Side-chain changes in a minibinder against a Roseimaritima ferredoxin subunit

The chemical problem at this site is to cover nonpolar side chains while accommodating the acidic groups and exposed backbone that lie among them. Burying a polar group costs it its water, so a binder must either supply a partner or leave it in solvent. The target is the ferredoxin subunit of anthranilate 1,2-dioxygenase from Roseimaritima, and the binder is a helical protein of 78 residues. Every structure and outcome here is computed, with no measurement of binding behind it.

Target sequence: MSEDPQRWFRICDLDAIAEQEAAEFVVEGLIVAVFREQEQWYALDAMCAHQGGPIAKGTVANGCVTCPWHGWQYELATGRQTIHNQKLLETYPLKEQDGGLWIQLPDAPSP

Starting binder sequence: GVSAGEAYSAYRREVSRERRLAFERALYRAARRENLEDLSDDELLRLFGPYFEPIRDEEIIVLVTRFPLARLLEVLGQ

Here is the predicted structure of the unmutated complex.
Amino acid sequence: MSEDPQRWFRICDLDAIAEQEAAEFVVEGLIVAVFREQEQWYALDAMCAHQGGPIAKGTVANGCVTCPWHGWQYELATGRQTIHNQKLLETYPLKEQDGGLWIQLPDAPSP
Amino acid sequence: GVSAGEAYSAYRREVSRERRLAFERALYRAARRENLEDLSDDELLRLFGPYFEPIRDEEIIVLVTRFPLARLLEVLGQ
């Protein structure tokens, strides 16, 4: 039996995040960074894979975000670190529904 | 000594995503029930140490538990 792929959670109103800006949310224990860029939505792990820096506070440009601590840069669409082209941050599906932005989370095993 | 950032880096590198998800949800559930900031290092190790396989370094485990906890509480709006 597979995990429940239908775990969608409403995180904000569609106007809550301005173009080229970001916000952080806690959703079922995950801290996620949500970005608005070129009228698209992106969700990534909020803590930089390097040393935990707050990527939502980073500079957003050209489909990427640059962490403010040590300058590690990630593609918003894929979570790949641009210098080594390695996926280091997870991404999460988003959808617009009922005037809100919804995020889908992975299943987690019980302890 | 290891910094919190260095400990977090080791955690991300060495602990599987599956275990990281399990830990982070356990941390969140525990934080909703009690003030984890008041717990001793030994208490945190007992509660959360098993999630950190293969990491056995107690300093890393404590630092990684307290660092994401602080971020979690900050984002929740305290």

In the starting model, binder helix 1 lies against the target loop around His50, helix 2 reaches from target Glu90 to Glu28, and helix 4 covers target Val26, Ile31 and Met47. Mutations always refer to the binder, and each mutant is built on the best design so far, initially the starting sequence.

Mutant 1 carries R17K in helix 2, where the arginine rests against target Glu90 and forms a salt bridge with it. As a result of R17K, predicted affinity falls sharply. The lysine finds no lasting contact, and the binder shifts on the target. Positive charge alone is evidently insufficient, perhaps because lysine lacks the broad, flat end of arginine.

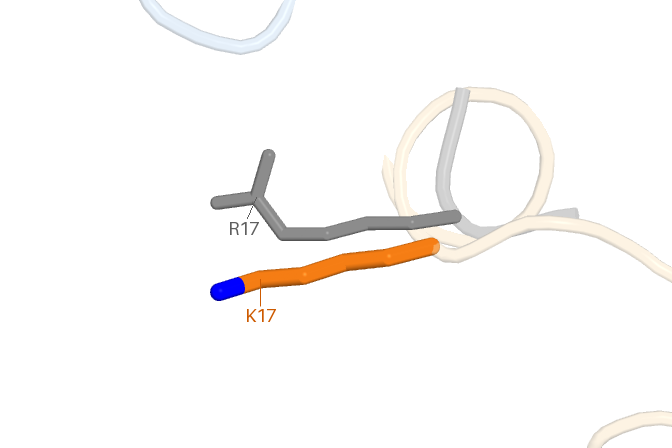
R17K, with the old binder laid onto the new pose, the old side chain gray and the new one orange; target residues, blue in these close-ups, are too distant to be drawn here. Only one of the repeated predictions is pictured each time, with dashes for its possible hydrogen bonds; the text goes by what most predictions agree on, which may be fewer bonds.

Mutant 2 combines R12N and A22V. Arg12, in helix 1, pairs with target Asp45, lies against Ala49 and hydrogen-bonds to the Leu88 backbone, while binder Ala22 only grazes target Pro109. Set against the best design so far, this variant has far inferior modelled binding. It cannot be placed reliably on the target. A short, neutral asparagine probably cannot replace those arginine interactions, although the valine may contribute.

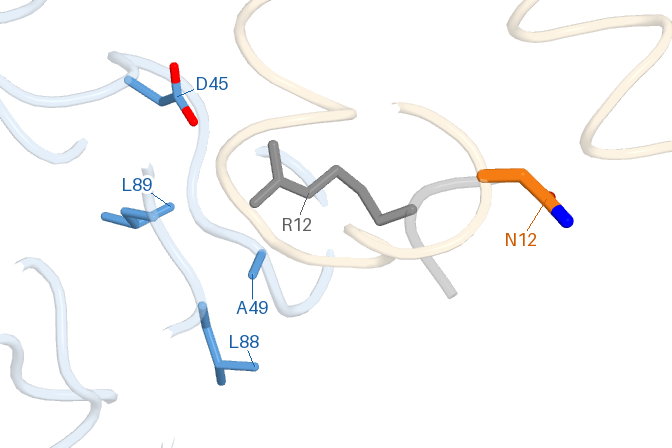
R12N, with the variant laid onto the earlier pose, beside target Asp45, Ala49, Leu88 and Leu89.

Mutant 3 carries E6I, replacing a helix 1 glutamate that just brushes target Gln51. Given E6I, the binder is expected to bind much worse. No dependable binding arrangement emerges, and the original contact is too slight to explain why.

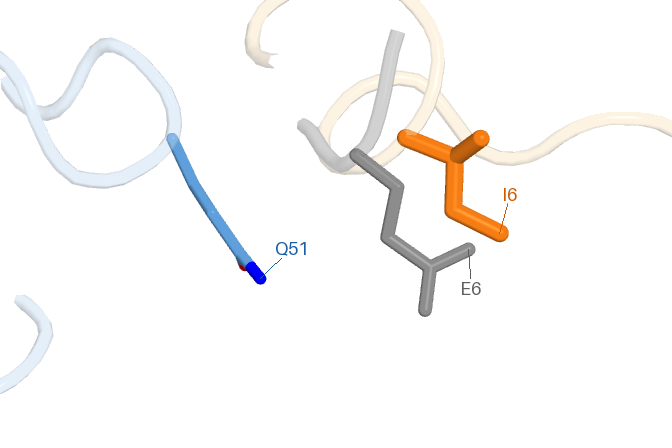
E6I beside target Gln51.

Mutant 4 combines Y8S and R17H. Tyr8, in helix 1, covers target Met47, Gln51 and Gly52, and binder Arg17 pairs with target Glu90. Against the best design so far, these mutations are predicted to make a far poorer binder. Its position on the target is uncertain. Serine gives up the ring surface and histidine is mostly uncharged at neutral pH, so either could be responsible.

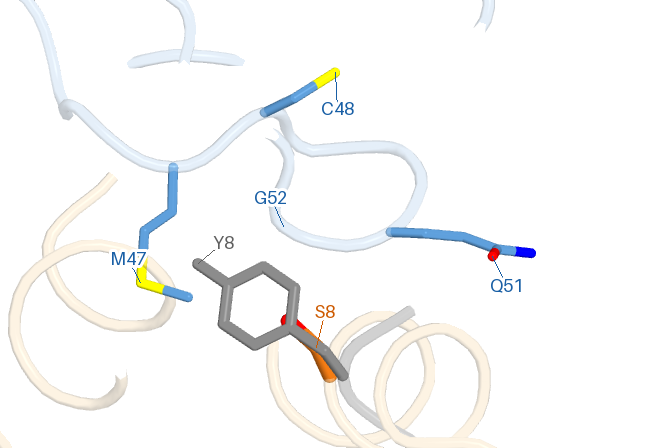
Y8S, with the variant laid onto the earlier pose, beside target Met47, Cys48, Gln51 and Gly52.

Mutant 5 pairs Y8G with Y28F. Binder Tyr8 lies over the target's Met47 loop, and binder Tyr28, in helix 2, contacts target Val26, Glu28 and Gly29. With both in place, the binder greatly underperforms the best design so far in the prediction. No trustworthy complex results. Glycine removes an entire side chain and tends to loosen helices, making it the likelier cause, but it is not tested alone.

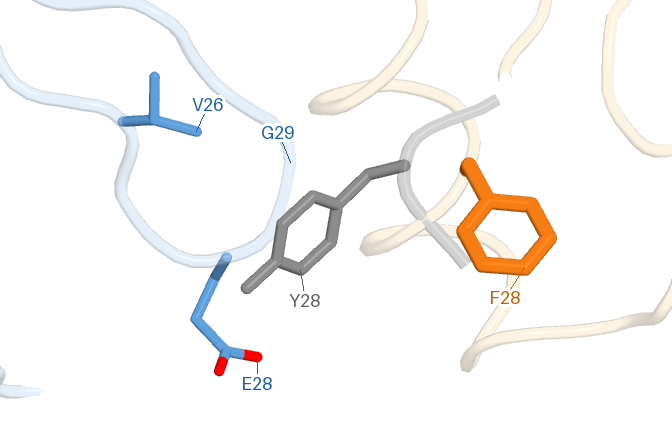
Y28F beside target Val26, Glu28 and Gly29.

Mutant 6 carries E18A, at a helix 2 position that leans against target Pro109. Computed affinity decreases steeply as a result. The model no longer settles on a placement. Alanine may be too short to cover the proline, although that contact seems a thin explanation for so large a loss.

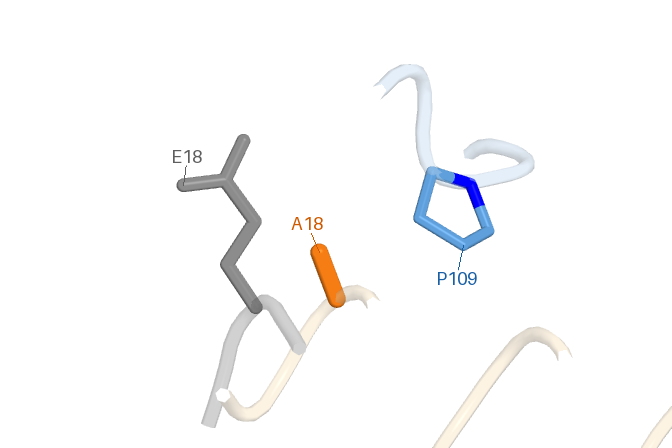
E18A beside target Pro109.

Mutant 7 combines Y8K and F67M. Both original rings touch target Met47 and Gly52, with Tyr8 also reaching Gln51 and Phe67, in helix 4, reaching Trp69. Compared with the best design so far, predicted binding is far inferior. The interface is left undefined. Flexible chains plausibly cover this patch less well than rings, especially beside glycine, where the backbone is exposed, but the two effects cannot be separated.

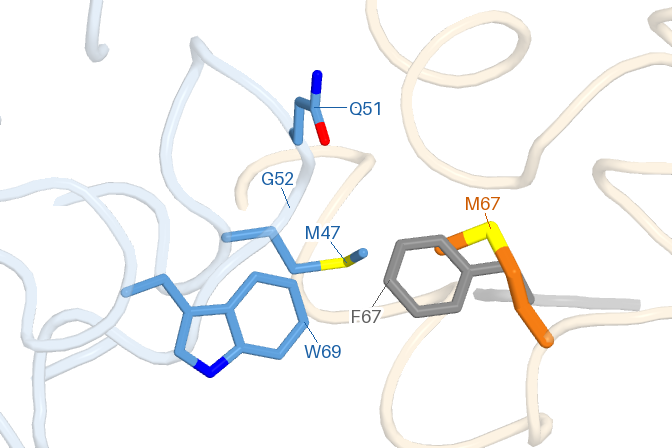
F67M, with the variant laid onto the earlier pose, beside target Met47, Gln51, Gly52 and Trp69.

Mutant 8 combines R17E and V75M. Arg17 is the partner of target Glu90, and Val75, in helix 4, sits against target Glu24, Phe25 and Val26. A binder given these mutations is predicted to bind much worse. It has no convincing position on the target. The new glutamate could repel Glu90, and methionine could crowd the strand that valine fits against.

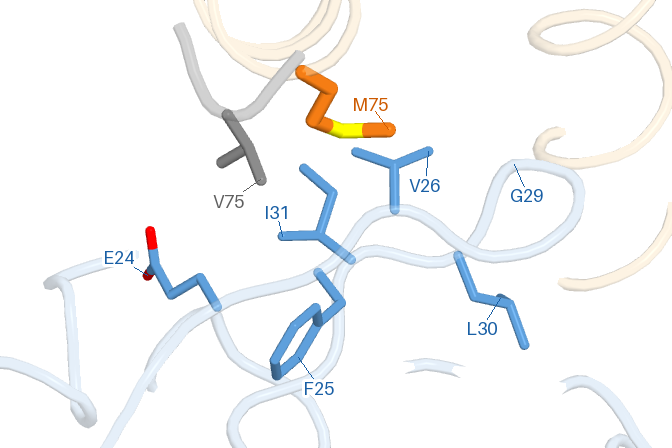
V75M, with the variant laid onto the earlier pose, beside target Glu24, Phe25, Val26, Gly29, Leu30 and Ile31.

Mutant 9 applies R17H alone to the arginine paired with target Glu90. Against the best design so far, it is predicted to leave a poorer binder. Histidine still touches Glu90 but forms no salt bridge, which probably accounts for the loss. The milder decline than in mutant 4 suggests that Y8S does additional harm there.

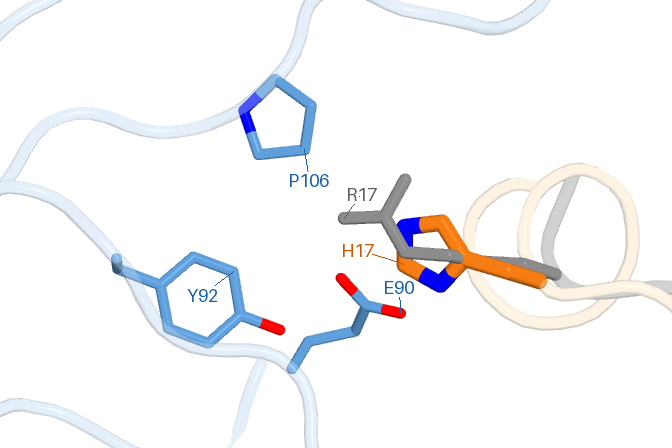
R17H beside target Glu90, Tyr92 and Pro106.

Mutant 10 combines R17E and Y28F, altering the contact with target Glu90 and the ring over target Val26, Glu28 and Gly29. With these in place, the modelled binder falls far short of the best design so far. Its placement is unreliable. Charge repulsion at Glu90 would fit both this result and mutant 8, though each includes a second mutation.

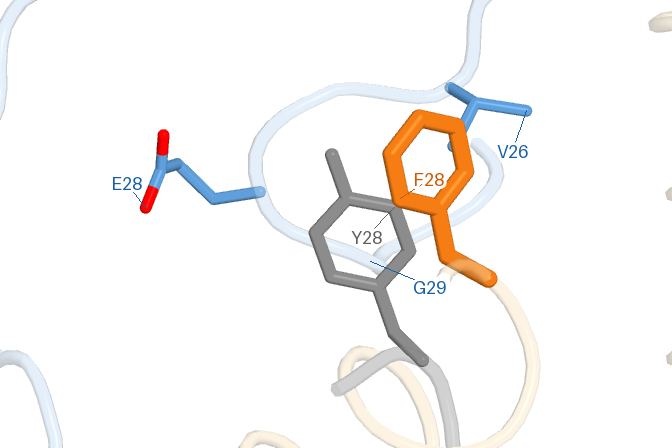
Y28F beside target Val26, Glu28 and Gly29.

Mutant 11 combines E24F and Y28F in helix 2. Binder Glu24 lightly touches target Gly29 and Leu30, and binder Tyr28 rests on target Val26, Glu28 and Gly29. As a result of the pair, predicted affinity decreases. The binder adopts a different pose, with Phe24 against target Val26, Gly29 and Ile31 and Phe28 without a stable contact. The new ring at position 24 appears to take over the patch instead of adding to the existing interface.

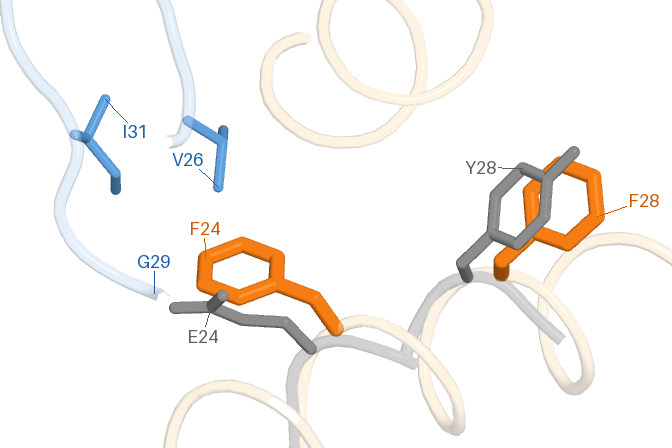
E24F and Y28F, with the old binder laid onto the new pose, beside target Val26, Gly29 and Ile31.

Mutant 12 carries L72M in helix 4, where leucine contacts target Val26 and Ile31. Set against the best design so far, it shows superior computed binding. Methionine keeps Val26 and exchanges Ile31 for Gly29, while binder Arg25 gains a salt bridge to target Glu28. An unbranched, flexible chain may follow this surface more closely and let the neighbouring helix settle. L72M is carried forward.

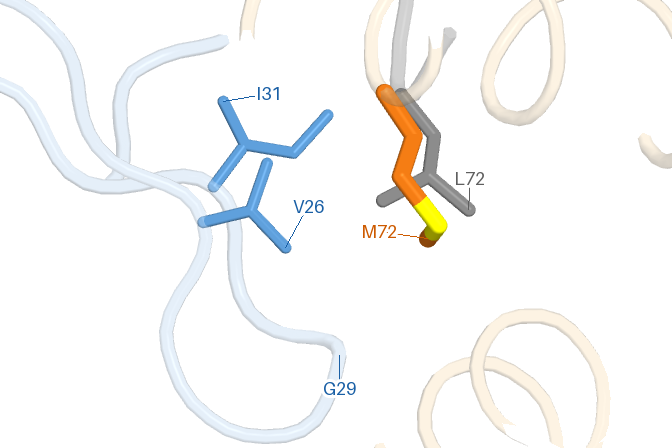
L72M beside target Val26, Gly29 and Ile31.

Mutant 13 adds E24Y and D57S. Binder Glu24 skims target Gly29 and Leu30, whereas Asp57 lies in a binder loop with no persistent target contact. Given this pair, the binder is expected to bind far worse. No credible arrangement is found. Together with mutant 11, this hints that a large ring at position 24 is disruptive, but the loop change could also matter.

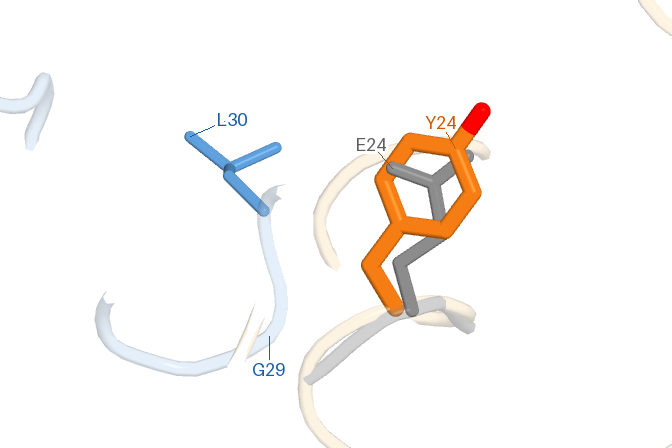
E24Y, with the variant laid onto the earlier pose, beside target Gly29 and Leu30.

Mutant 14 combines R17Y and P68Y. Arg17 forms its salt bridge with target Glu90, and Pro68, in helix 4, makes only glancing contact with target Ile31 and Met47. Against the best design so far, the pair is predicted to give a better binder. Tyr68 lies against Ile31 and Met47 and hydrogen-bonds to the backbone of target Gly29 and Ile31. Tyr17 keeps contact with Glu90 without the salt bridge, and the bridge from binder Arg25 to target Glu28 also disappears. Filling space while satisfying backbone polar groups could outweigh those losses, although neither mutation is tested separately. Both are kept alongside L72M.

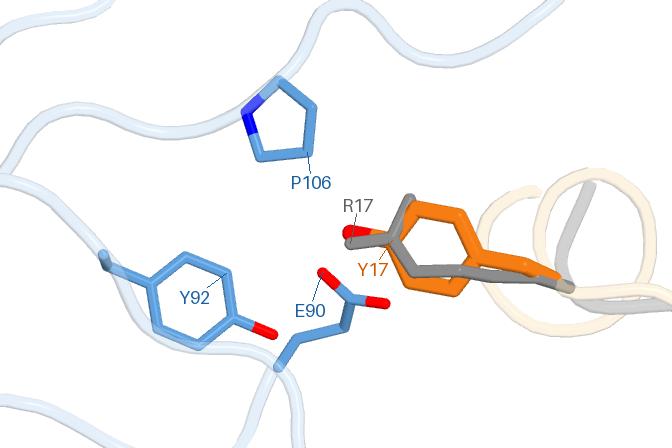
R17Y beside target Glu90, Tyr92 and Pro106.

Mutant 15 carries E18Y, replacing the glutamate that rests on target Pro109. With it in place, the binder roughly matches the best design so far in predicted affinity. The tyrosine only brushes Pro109, so its larger surface seems to go unused. Given the E18A result on the starting design, side-chain length may matter more here than charge. Glu18 is retained.

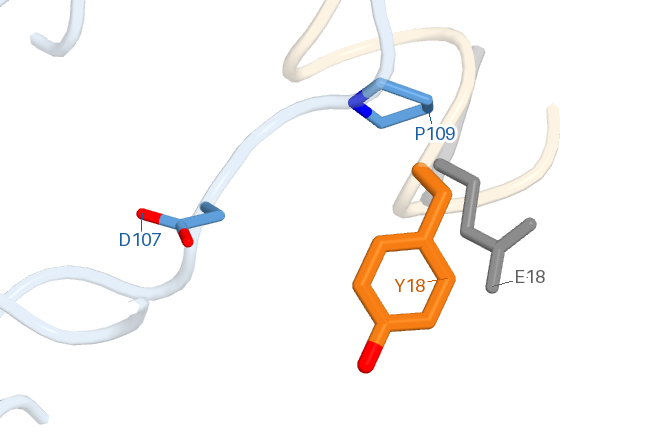
E18Y beside target Asp107 and Pro109.

Mutant 16 carries A10I, at a helix 1 position with no regular target contact. After this mutation, computed affinity holds about level. Isoleucine also stays clear of the target, so its extra nonpolar surface presumably has nothing to cover. The mutation is not kept.

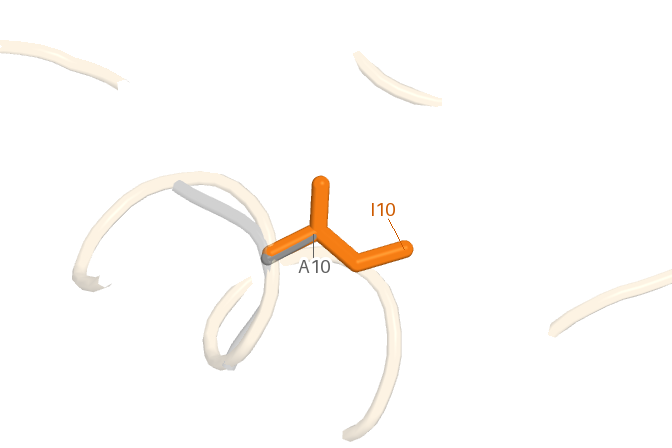
A10I, with no target residue near enough to be drawn.

Mutant 17 applies Y28F alone, removing the hydroxyl from the ring against target Val26, Glu28 and Gly29. Its predicted binding is essentially indistinguishable from that of the best design so far. Phenylalanine preserves those contacts, although binder Phe67 loses touch with target Trp69. The hydroxyl appears dispensable in this background, which casts suspicion on the accompanying mutations in mutants 5, 10 and 11. Tyr28 stays.

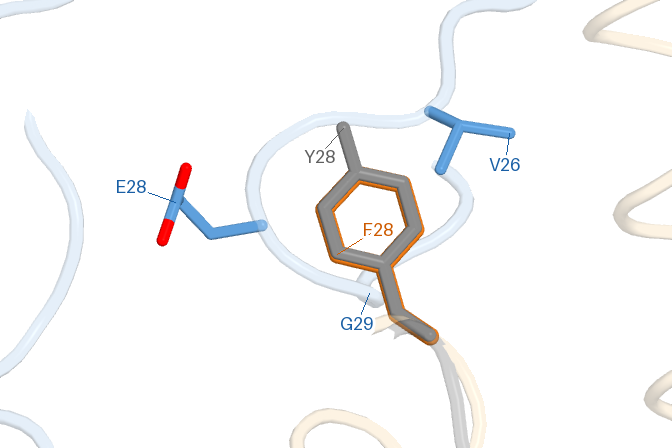
Y28F beside target Val26, Glu28 and Gly29.

Mutant 18 carries Y28G, removing the whole side chain from that same target patch. Given Y28G, the binder is expected to bind about as well as before. Glycine only grazes target Gly29, but binder Arg25 gains a hydrogen bond to the target Pro106 backbone, and binder Met72 reaches target Ile31. These adjustments may compensate, or the ring may simply contribute little in this background. The mutation is not adopted.

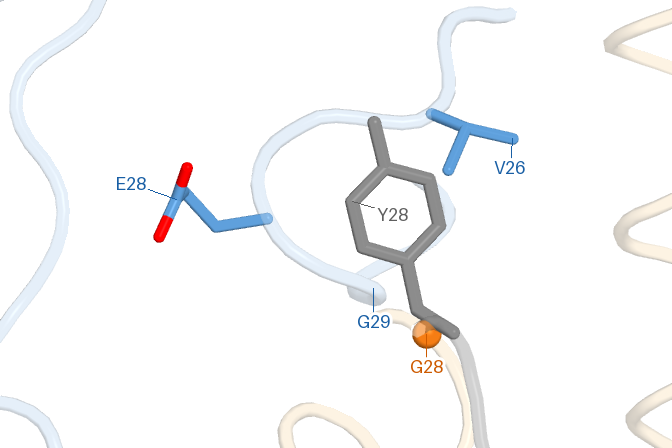
Y28G beside target Val26, Glu28 and Gly29.

The best design overall is mutant 14, containing R17Y, P68Y and L72M. It is predicted to bind far better than the starting design, and its interface is modelled with confidence.

Final binder sequence: GVSAGEAYSAYRREVSYERRLAFERALYRAARRENLEDLSDDELLRLFGPYFEPIRDEEIIVLVTRFYLARMLEVLGQ

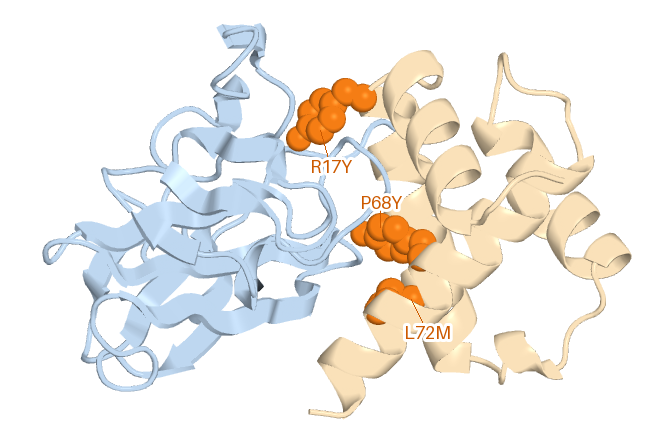
The final complex, with the target pale blue, the binder pale orange and the side chains that differ from the start as orange spheres.

For this target, the predictions favor close nonpolar coverage of Val26, Ile31 and Met47, with polar partners for nearby backbone and acidic groups. Binder helix 4 supplies much of this through a flexible methionine at 72, a ring at 67 and a tyrosine at 68 that can both cover surface and hydrogen-bond. Binder Val75 and Leu76 extend the coverage, and Arg71 pairs with target Glu24, although Leu76 and Arg71 are never varied. In helix 1, the predictions support keeping the Tyr8 ring over the Met47 loop and the long, positive Arg12 beside target Asp45, on evidence from paired mutations. Opposite target Glu90, they favor arginine at 17, or tyrosine when accompanied by Tyr68.

They argue against lysine or histidine at 17, isoleucine at 6 and alanine at 18 and, less directly, against glutamate at 17 or a large ring at 24. In the best design, added bulk at 10 or 18 brings no predicted gain, and position 28 tolerates both phenylalanine and glycine despite lying in the interface.